# Changing an antibody Fv against Porphyromonas thioredoxin

The target was thioredoxin from Porphyromonas: MAFEFTDANFDEHLKSGKAMVVDLWAQWCGPCRMVSPMIDEFAKQYDAEQVLIGKMDVDANTEIPTRYGVISIPTILFIKDGEVVERKVGAQPKDKLKEAIDALISK

The starting Fv, with its heavy chain (HC) and light chain (LC) each numbered sequentially: VH: QVQLQETGGGLVQPGASMKLSCKASGFTSIYNAIYWVRQRPGQGLEWVAWISMASGFTDYNDKVKGRATITRDTSSNTAYLQMSSLTSEDTAVYYCARMANYIDYWGQGTTVTVSS VL: DIVLTQTPLTLPVSPGQRATISCRASQSLGDPDLALLQWYQQKPGQPPKLLVYWASNLYSGVPARFSGSGSGTDFTLTIHPVEPEDFATYFCQQDFSLNVTFGGGTKLEIK

Predicted structure:
């Protein structure tokens, strides 16, 4: 199951330097519905100690989306060592998301 | 029952501004977006702008960027579209619509006529 | 922008017959389980009314003679049998992007 990122908990994980995959979504967002199940599936497949895979509801959390200049959804942030190393905007094919996650954790 | 009602249309001169309102009723959730969609006489439907009621995120059609502003007031469940520098190309019926996983409800529309 | 091309532009049919309206998207809008395409009916002087969401799901209160199908780039709205109240203009609409676009419309006319 995917981790729930919030404005309150995001920086704790960011500062750890851990690889993070952050799906920014909203309930009304049609294309977010295509991405969300893929994120849940990946969260079950990958070790949370290796990469923290989760979602952030932008209708409930405004600080982090503003900080990273997120003005469209879905947006997926790929973060390593506290830095965004890639972002994907819009719905994505599952194989492209997997490639990005694998690249994030392989270094 | 879910209802959307647009107000603010009318006859305006070229170069003027307008402000349209979309009052929503029959639901209290803020987990939706309000879309403005216009229809020129005898033509199809064209998206103008949207706003998330909860977060205030917005985007605009390139045709209106720089002269359109969409805002909302969550306490009154109302969205607003303000446009400036109007031309005859902006003459249309303006609809607001609710996006909740898909656009499910439309208002009756308000007509804006830009003529000299 | 995702371009939606509807055919035909005008569809003459007689009441009781089948009407088939096509919508082609400039890119894939998803598979049959979740294709982000809607169909709307619009009569003169009225706002659009939702008929079908996500390609094939009939909206509540819409008569069963309406059905949608398709995935990827090719979508179809079928009306069978056509009733007198069905003569109207029909639009497809995508929200695969939040910057939604609409097809140009198909006017269903009495033959």
């Amino acid at each position: 199951m995917a981790f729930e990122f919030t404005d309150a908990n995001f920086d704790e994980h960011l500062k750890s330097g851990k690889a993070m995959v952050v799906d920014l979504w909203a309930q009304w967002c049609g294309p977010c519905r295509m991405v969300s199940p893929m994120i849940d599936e990946f969260a079950k497949q990958y070790d949370a100690e290796q990469v923290l895979i989760g979602k952030m509801d932008v209708d409930a959390n405004t600080e982090i989306p503003t900080r990273y200049g997120v003005i469209s959804i879905p947006t997926i942030l790929f973060i390593k060592d506290g830095e965004v190393v890639e972002r994907k905007v819009g719905a994505q094919p599952k194989d492209k998301l997997k490639e990005a996650i694998d690249a994030l954790i392989s270094k | 029952q879910v209802q959307l009602q647009e107000t603010g249309g009318g006859l305006v001169q070229p170069g003027a501004s307008m402000k349209l309102s979309c009052k929503a009723s029959g639901f209290t959730s803020i987990y939706n977006a309000i879309y403005w969609v216009r229809q020129r006489p005898g033509q199809g439907l064209e998206w103008v702008a949207w706003i998330s009621m909860a977060s205030g995120f917005t985007d605009y059609n390139d045709k209106v960027k720089g002269r359109a502003t969409i805002t909302r007031d969550t306490s009154s469940n109302t969205a607003y579209l303000q446009m400036s520098s109007l031309t005859s190309e902006d003459t249309a019926v303006y609809y607001c619509a609710r996006m909740a996983n898909y656009i499910d409800y439309w208002g009756q529309g308000t007509t804006v006529t830009v003529s000299s | 922008d995702i371009v939606l091309t509807q055919t035909p532009l005008t569809l003459p049919v007689s009441p009781g017959q089948r009407a088939t309206i096509s919508c082609r998207a400039s890119q894939s809008l998803g598979d049959p389980d979740l294709a982000l395409l809607q169909w709307y009916q619009q009569k003169p002087g009225q706002p659009p009314k939702l008929l079908v969401y996500w390609a094939s799901n009939l909206y509540s209160g819409v008569p069963a003679r309406f059905s949608g199908s398709g995935s990827g780039t090719d979508f179809t709205l079928t009306i069978h049998p056509v009733e007198p109240e069905d003569f109207a203009t029909y639009f497809c609409q995508q929200d695969f992007s939040l910057n939604v676009t609409f097809g140009g419309g198909t006017k269903l006319e009495i033959k």

All structures and outcomes were computed rather than measured, so every effect on binding is a prediction.

## Candidate 1

With HC A33F + HC F57L + LC F96Y, predicted affinity for the target worsened sharply. In the starting design, HC Ala33 lay against target Trp28, HC Phe57 against target Val58, and LC Phe96 against target Met34 and Ala91. The variant could not be placed reliably on the target. A phenyl ring replacing a methyl may have crowded target Trp28, but the changes could not be judged separately.

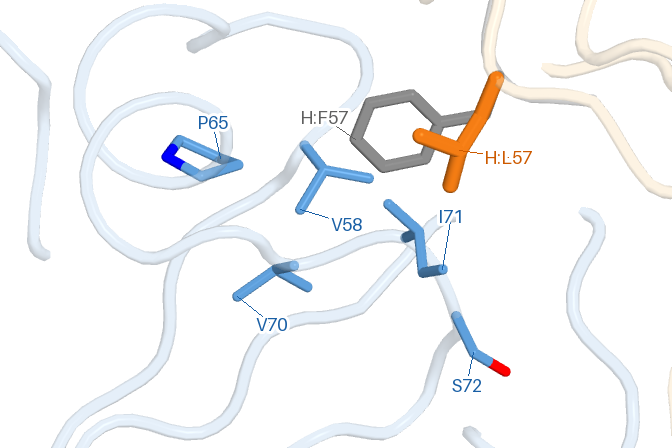
HC F57L overlaid on the earlier pose near target Val58, Val70 and Ile71, with the old side chain gray, the new one orange and target residues blue. Here and below, any dashes link polar atoms that lie close in one sampled model; only those that persist from model to model count as bonds in the text.

## Candidate 2

Modelled binding under HC S55E + HC F57K + HC N101Y was severely impaired. HC Ser55 had hydrogen-bonded to target Asp59, HC Phe57 had covered target Val58, and HC Asn101 had bonded to target Arg33 and the Trp28 backbone. No dependable complex emerged. A carboxylate beside an aspartate, a charge at a nonpolar contact and a bulky ring were all plausible liabilities.

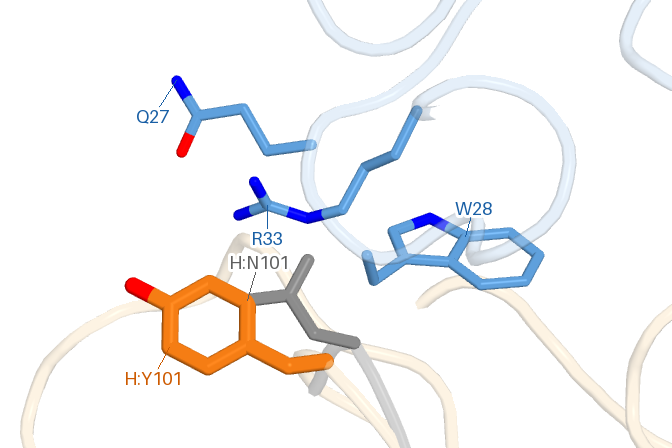
HC N101Y superimposed on the earlier pose, with target Gln27, Trp28 and Arg33.

## Candidate 3

In the HC Y35S + LC F96N variant, the binder's predicted hold was weaker. HC Tyr35 had grazed target Trp28, whereas serine made no lasting contact. LC Asn96 only brushed target Pro31 and Met34, giving up the phenylalanine's packing on Met34 and Ala91. A small amide probably suited that nonpolar patch poorly, though removing the tyrosine may also have mattered.

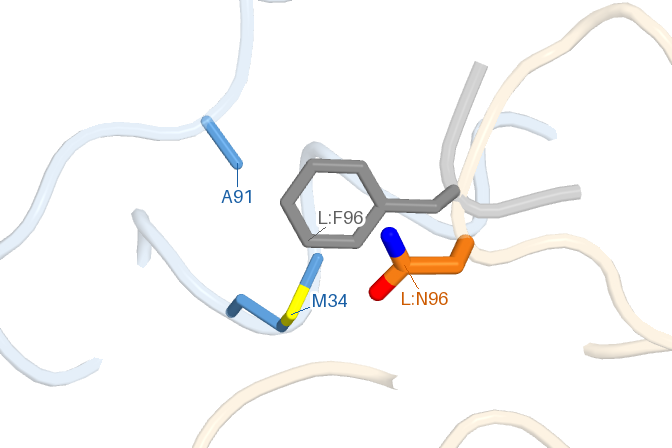
LC F96N beside target Met34 and Ala91.

## Candidate 4

HC S52F left the computed hold far looser than that of the starting design. HC Ser52 had sat against target Trp28 while hydrogen-bonding to target Asp59, and this single change left no convincing pose. Phenylalanine has no hydroxyl for that bond and was probably too large for the space.

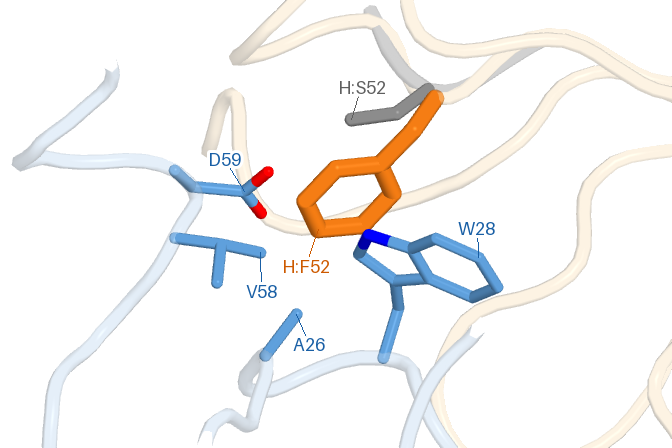
HC S52F laid onto the earlier pose, among target Trp28, Val58 and Asp59.

## Candidate 5

With HC F57L alone, predicted affinity improved. Where phenylalanine had rested on target Val58, leucine rested on target Ile71. The branched side chain kept the contact hydrophobic and perhaps fitted this surface more comfortably. This became the best design so far, and it suggested that the trouble in candidate 1 had involved the other changes.

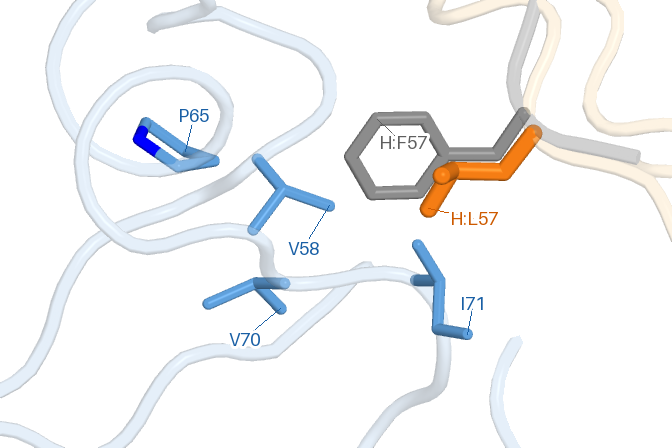
HC F57L with target Val58, Pro65, Val70 and Ile71.

## Candidate 6

Under HC S55Q + LC L98F, binding was predicted to be greatly impaired. HC Gln55 reached target Val58 and its backbone, abandoning the serine's bond to target Asp59. LC Phe98 kept the leucine's contacts with target Trp28, Cys29 and Pro31 but lost Ile73. Elsewhere, HC Ser52 lost its bond to target Asp59, LC Leu36 came off target Pro31, and LC Phe96 off target Ala91. The larger side chains may have unseated the binder, despite added packing by HC Asn101.

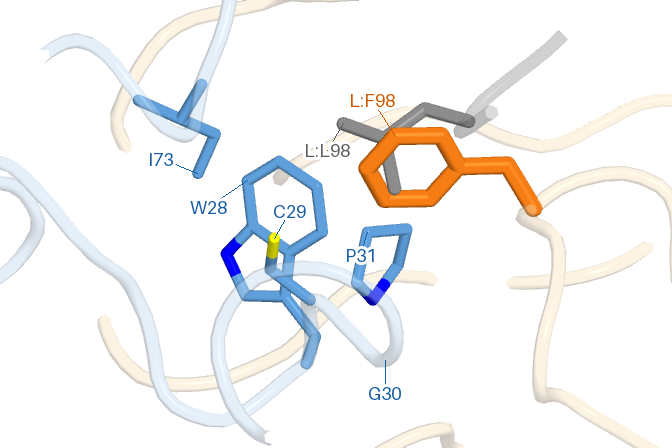
LC L98F with target Trp28, Cys29, Pro31 and Ile73.

## Candidate 7

The HC Y35R + LC L34S + LC L98G variant had a much weaker modelled hold. HC Arg35 gained a hydrogen bond to the backbone of target Trp28. However, LC Ser34 surrendered the leucine's packing on target Arg33 and Met34, and LC Gly98 merely skimmed target Pro31. New HC contacts apparently could not repay the loss of so much nonpolar LC surface, and burying an arginine may have added a cost.

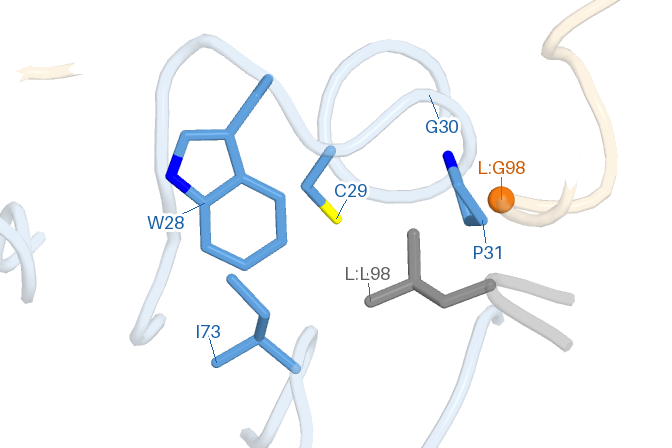
LC L98G facing target Trp28 through Pro31 and Ile73.

## Candidate 8

HC Y31L + LC F96H left the predicted hold far looser than in the best design so far. HC Tyr31 had leaned on target Asp59, and LC Phe96 on target Met34 and Ala91. With no trustworthy pose, the cause stayed uncertain, although leucine lacks the tyrosine's flat face and histidine is more polar than phenylalanine.

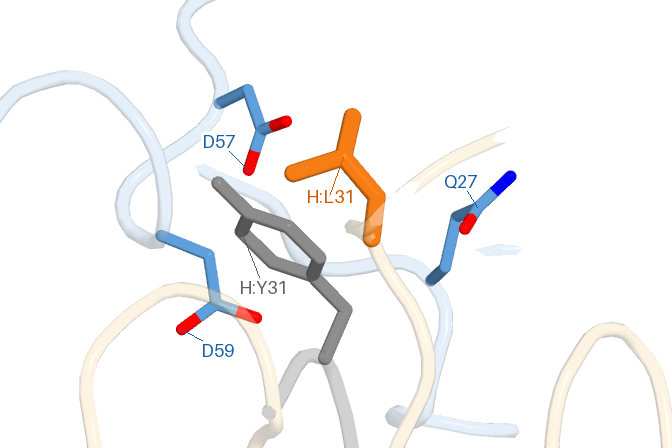
HC Y31L overlaid on the earlier pose, near target Gln27, Asp57 and Asp59.

## Candidate 9

After LC W54F, computed affinity worsened. The tryptophan had packed against target Arg33, which phenylalanine scarcely reached. An indole offers arginine a broader, more electron-rich face, and its loss seemingly outweighed the packing that HC Asn101 gained on the same residue.

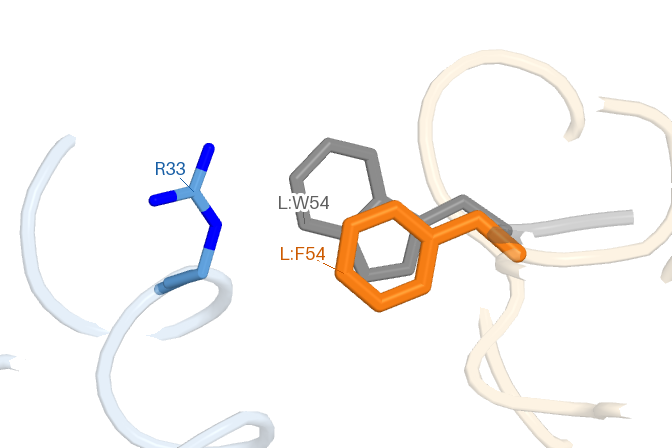
LC W54F beside target Arg33.

## Candidate 10

Predicted binding under LC D31N + LC D95Y was improved. LC Asp95 had only grazed target Gly30 and Pro31, whereas tyrosine covered both, along with Cys29, and hydrogen-bonded to the target Trp28 backbone. LC Asn31, like the aspartate, hardly met target Met34. HC Asn101 gained a bond to the target Gln27 backbone, while HC Met99 and LC Leu98 lost some packing.

A ring tipped with a hydroxyl seemed well matched to this nonpolar stretch with exposed backbone, but neither change was tested alone. Both were carried forward.

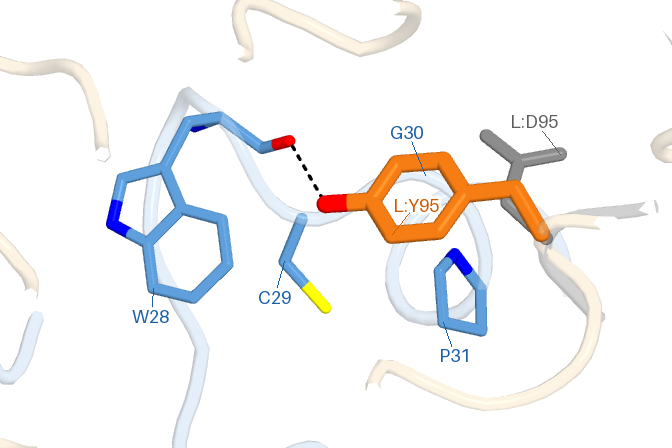
LC D95Y with target Trp28, Cys29, Gly30 and Pro31.

## Candidate 11

In the HC N32P + HC N101L variant, the expected hold was weaker. HC Leu101 retained the backbone bond to target Trp28 and the packing on Arg33, trading the bond to Gln27 for packing on Trp28. HC position 32 remained marginal to target Trp28, but neighbouring HC Tyr31 came away from target Asp59, suggesting that proline had disturbed the loop.

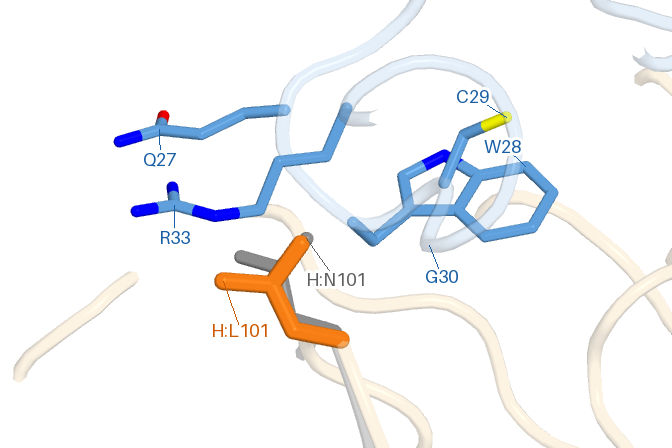
HC N101L near target Gln27, Trp28 and Arg33.

## Candidate 12

HC S55D + HC M99Q + LC Y95E left the modelled hold much looser. LC Glu95 lost the tyrosine's packing and hydrogen bond, only brushing target Gly30 and Pro31, as the original aspartate had. HC Asp55 no longer bonded to target Asp59, plausibly through charge repulsion. HC position 99 touched target Trp28 only lightly before and after, making the new acids the likelier culprits.

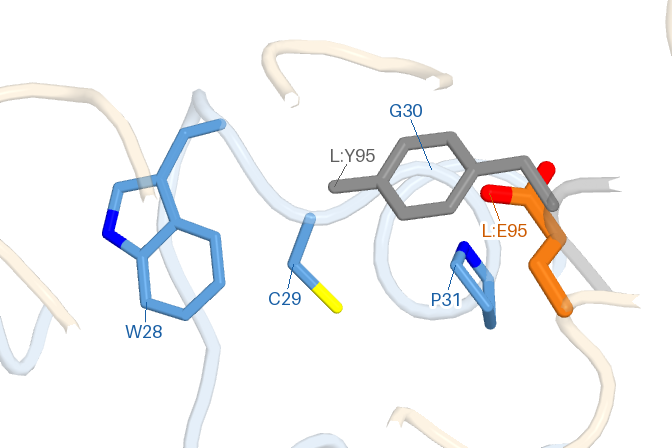
LC Y95E alongside target Trp28 through Pro31.

## Candidate 13

With HC N101L alone, predicted affinity was roughly maintained. Leucine again exchanged the bond to target Gln27 for packing on target Trp28, while the main-chain bond to Trp28 persisted. The exchange appeared about even, and the best design so far kept its asparagine.

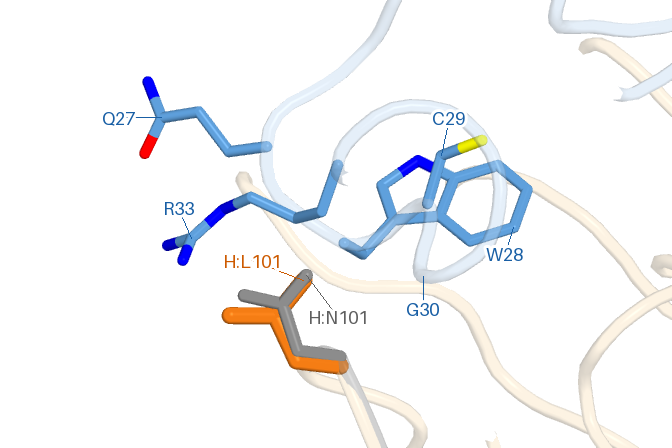
HC N101L with target Gln27 through Gly30 and Arg33.

## Candidate 14

Computed binding under HC N32P alone was impaired. Proline, like asparagine, made only glancing contact with target Trp28, but HC Tyr31 again lost its packing on target Asp59. A new bond from HC Asn101 to target Arg33 did not compensate. Proline's constrained backbone probably displaced its neighbour, which would also explain candidate 11.

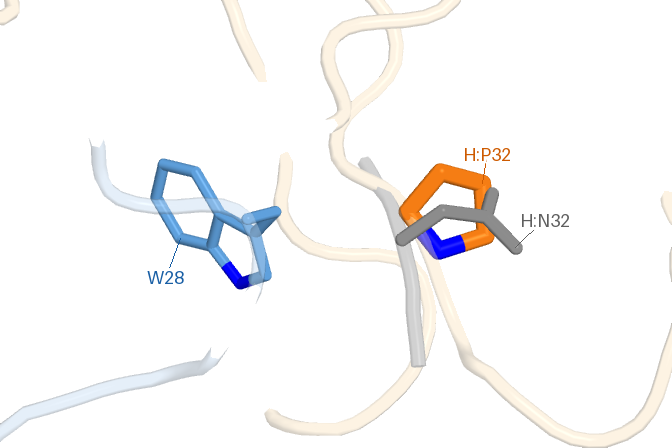
HC N32P next to target Trp28.

## Candidate 15

In the HC S55G + HC N101L + LC A35Q variant, the predicted hold was stronger. HC Gly55 bonded to target Asp59 through its backbone, and HC Leu101 lay against target Trp28 and Arg33. LC position 35 had no persistent target contact as either residue. LC Asn31 settled onto target Met34, while HC Leu57 eased off target Ile71 and LC Trp54 off target Arg33.

Since HC N101L alone had been neutral, the gain presumably involved glycine's flexibility, an indirect effect of the glutamine, or the combination. All three changes were kept.

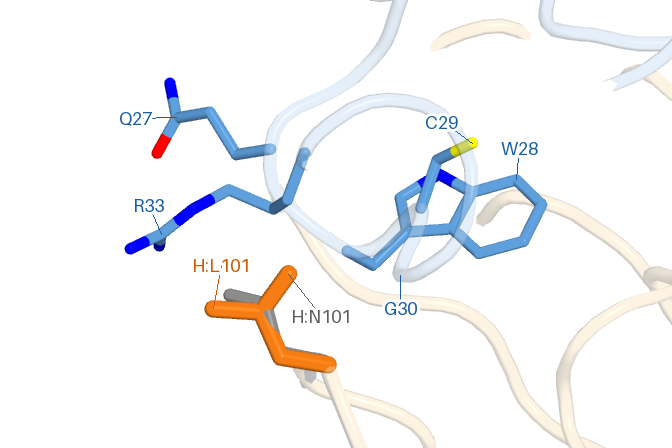
HC N101L shown with target Gln27, Trp28 and Arg33.

## Candidate 16

HC A33V + HC L57V + LC G30L left the expected hold far looser. HC Ala33 had packed against target Trp28, while HC Leu57 and LC Gly30 had made only light contacts. No reliable pose was found. As in candidate 1, enlarging HC Ala33 may have crowded the tryptophan, although replacing a loop glycine could also have caused strain.

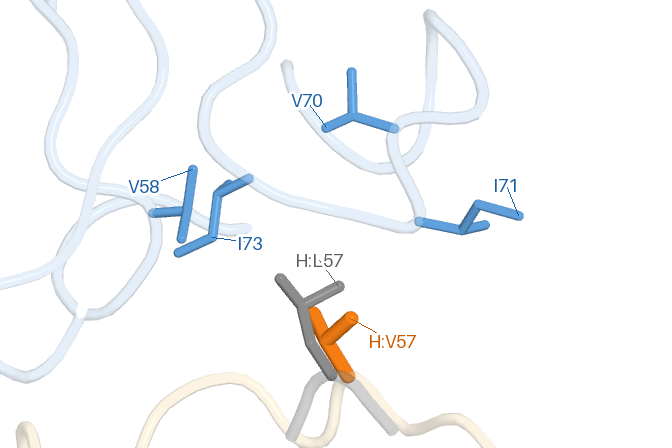
HC L57V laid onto the earlier pose, with target Val58, Val70, Ile71 and Ile73.

## Candidate 17

With HC L57E + LC G30R + LC L34F, predicted affinity fell steeply. HC Leu57 had bordered target Val58, Val70, Ile71 and Ile73, an unpromising setting for a carboxylate. LC Gly30 had grazed target Met34, and LC Leu34 had fitted against target Arg33 and Met34, where extra bulk or positive charge might be unwelcome. The variant gave no credible complex in which to check these ideas.

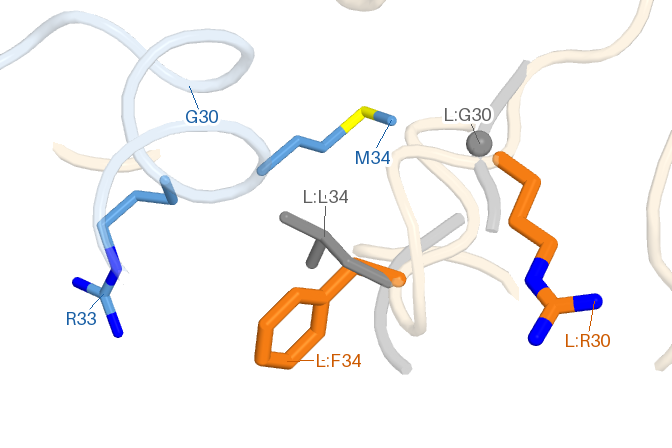
LC L34F + LC G30R overlaid on the earlier pose, near target Gly30, Arg33 and Met34.

## Candidate 18

Modelled binding under LC L36H + LC F96R was impaired. LC Leu36 and LC Phe96 had together covered target Gly30, Pro31, Met34 and Ala91. The binder now adopted a different pose, with LC His36 hydrogen-bonded to target Arg87 and LC Arg96 just reaching target Glu83. Polar replacements probably made the original hydrophobic site less attractive, and neither was kept.

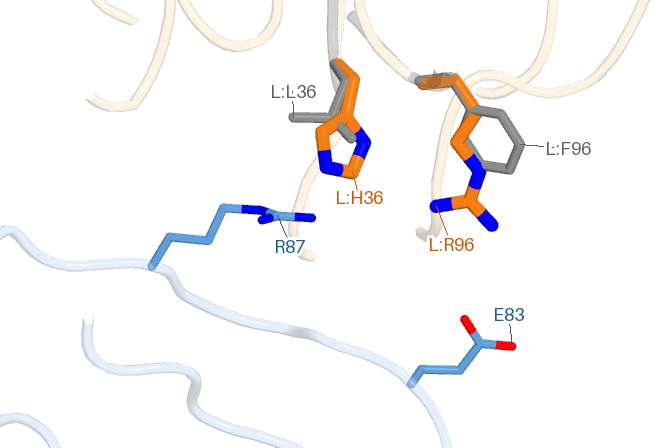
LC L36H + LC F96R near target Glu83 and Arg87, with the old binder laid onto the new pose.

## The final design and what the target favors

Candidate 15 was the best overall: VH: QVQLQETGGGLVQPGASMKLSCKASGFTSIYNAIYWVRQRPGQGLEWVAWISMAGGLTDYNDKVKGRATITRDTSSNTAYLQMSSLTSEDTAVYYCARMALYIDYWGQGTTVTVSS VL: DIVLTQTPLTLPVSPGQRATISCRASQSLGNPDLQLLQWYQQKPGQPPKLLVYWASNLYSGVPARFSGSGSGTDFTLTIHPVEPEDFATYFCQQYFSLNVTFGGGTKLEIK

It carried HC S55G + HC F57L + HC N101L + LC D31N + LC A35Q + LC D95Y. Its predicted binding was far better than that of the start, and its interface was modelled with confidence.

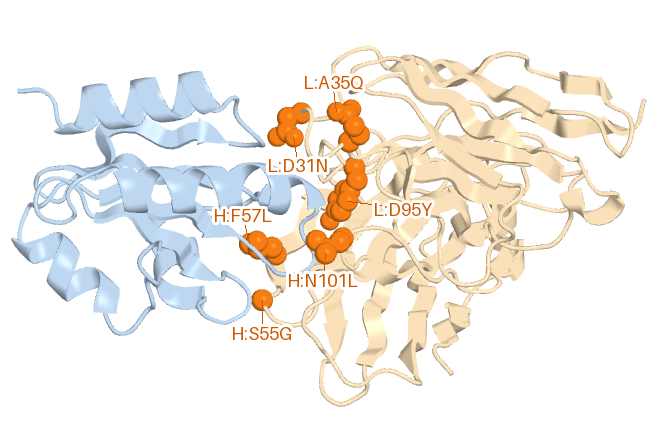
The whole final complex, with the target pale blue, the binder pale orange and side chains that differ from the start as orange spheres.

The predictions favored a binder that enclosed target Trp28 with HC Ala33, Trp50, Ser52 and Leu101 and with LC Leu98. HC positions 33 and 52 did best small, while HC position 101, bonding through its backbone, accepted asparagine or leucine. Target Asp59 was best served by packing from HC Tyr31 and Ala54 and a hydrogen bond from serine or glycine at HC position 55. At HC position 57, leucine was preferred to phenylalanine.

Across target Cys29, Gly30, Pro31 and Met34, the models favored nonpolar cover from LC Leu34, Leu36, Phe96 and Leu98, with LC Tyr95 supplying both a ring and a bond to the target backbone. Near target Arg33, LC Trp54 did better than phenylalanine. The predictions argued against bulk at HC position 52 and proline at HC position 32. Less directly, since those changes came in combinations, they also disfavored enlarging HC Ala33, placing acids beside target Asp59 or Pro31, and making the hydrophobic LC contacts smaller or more polar.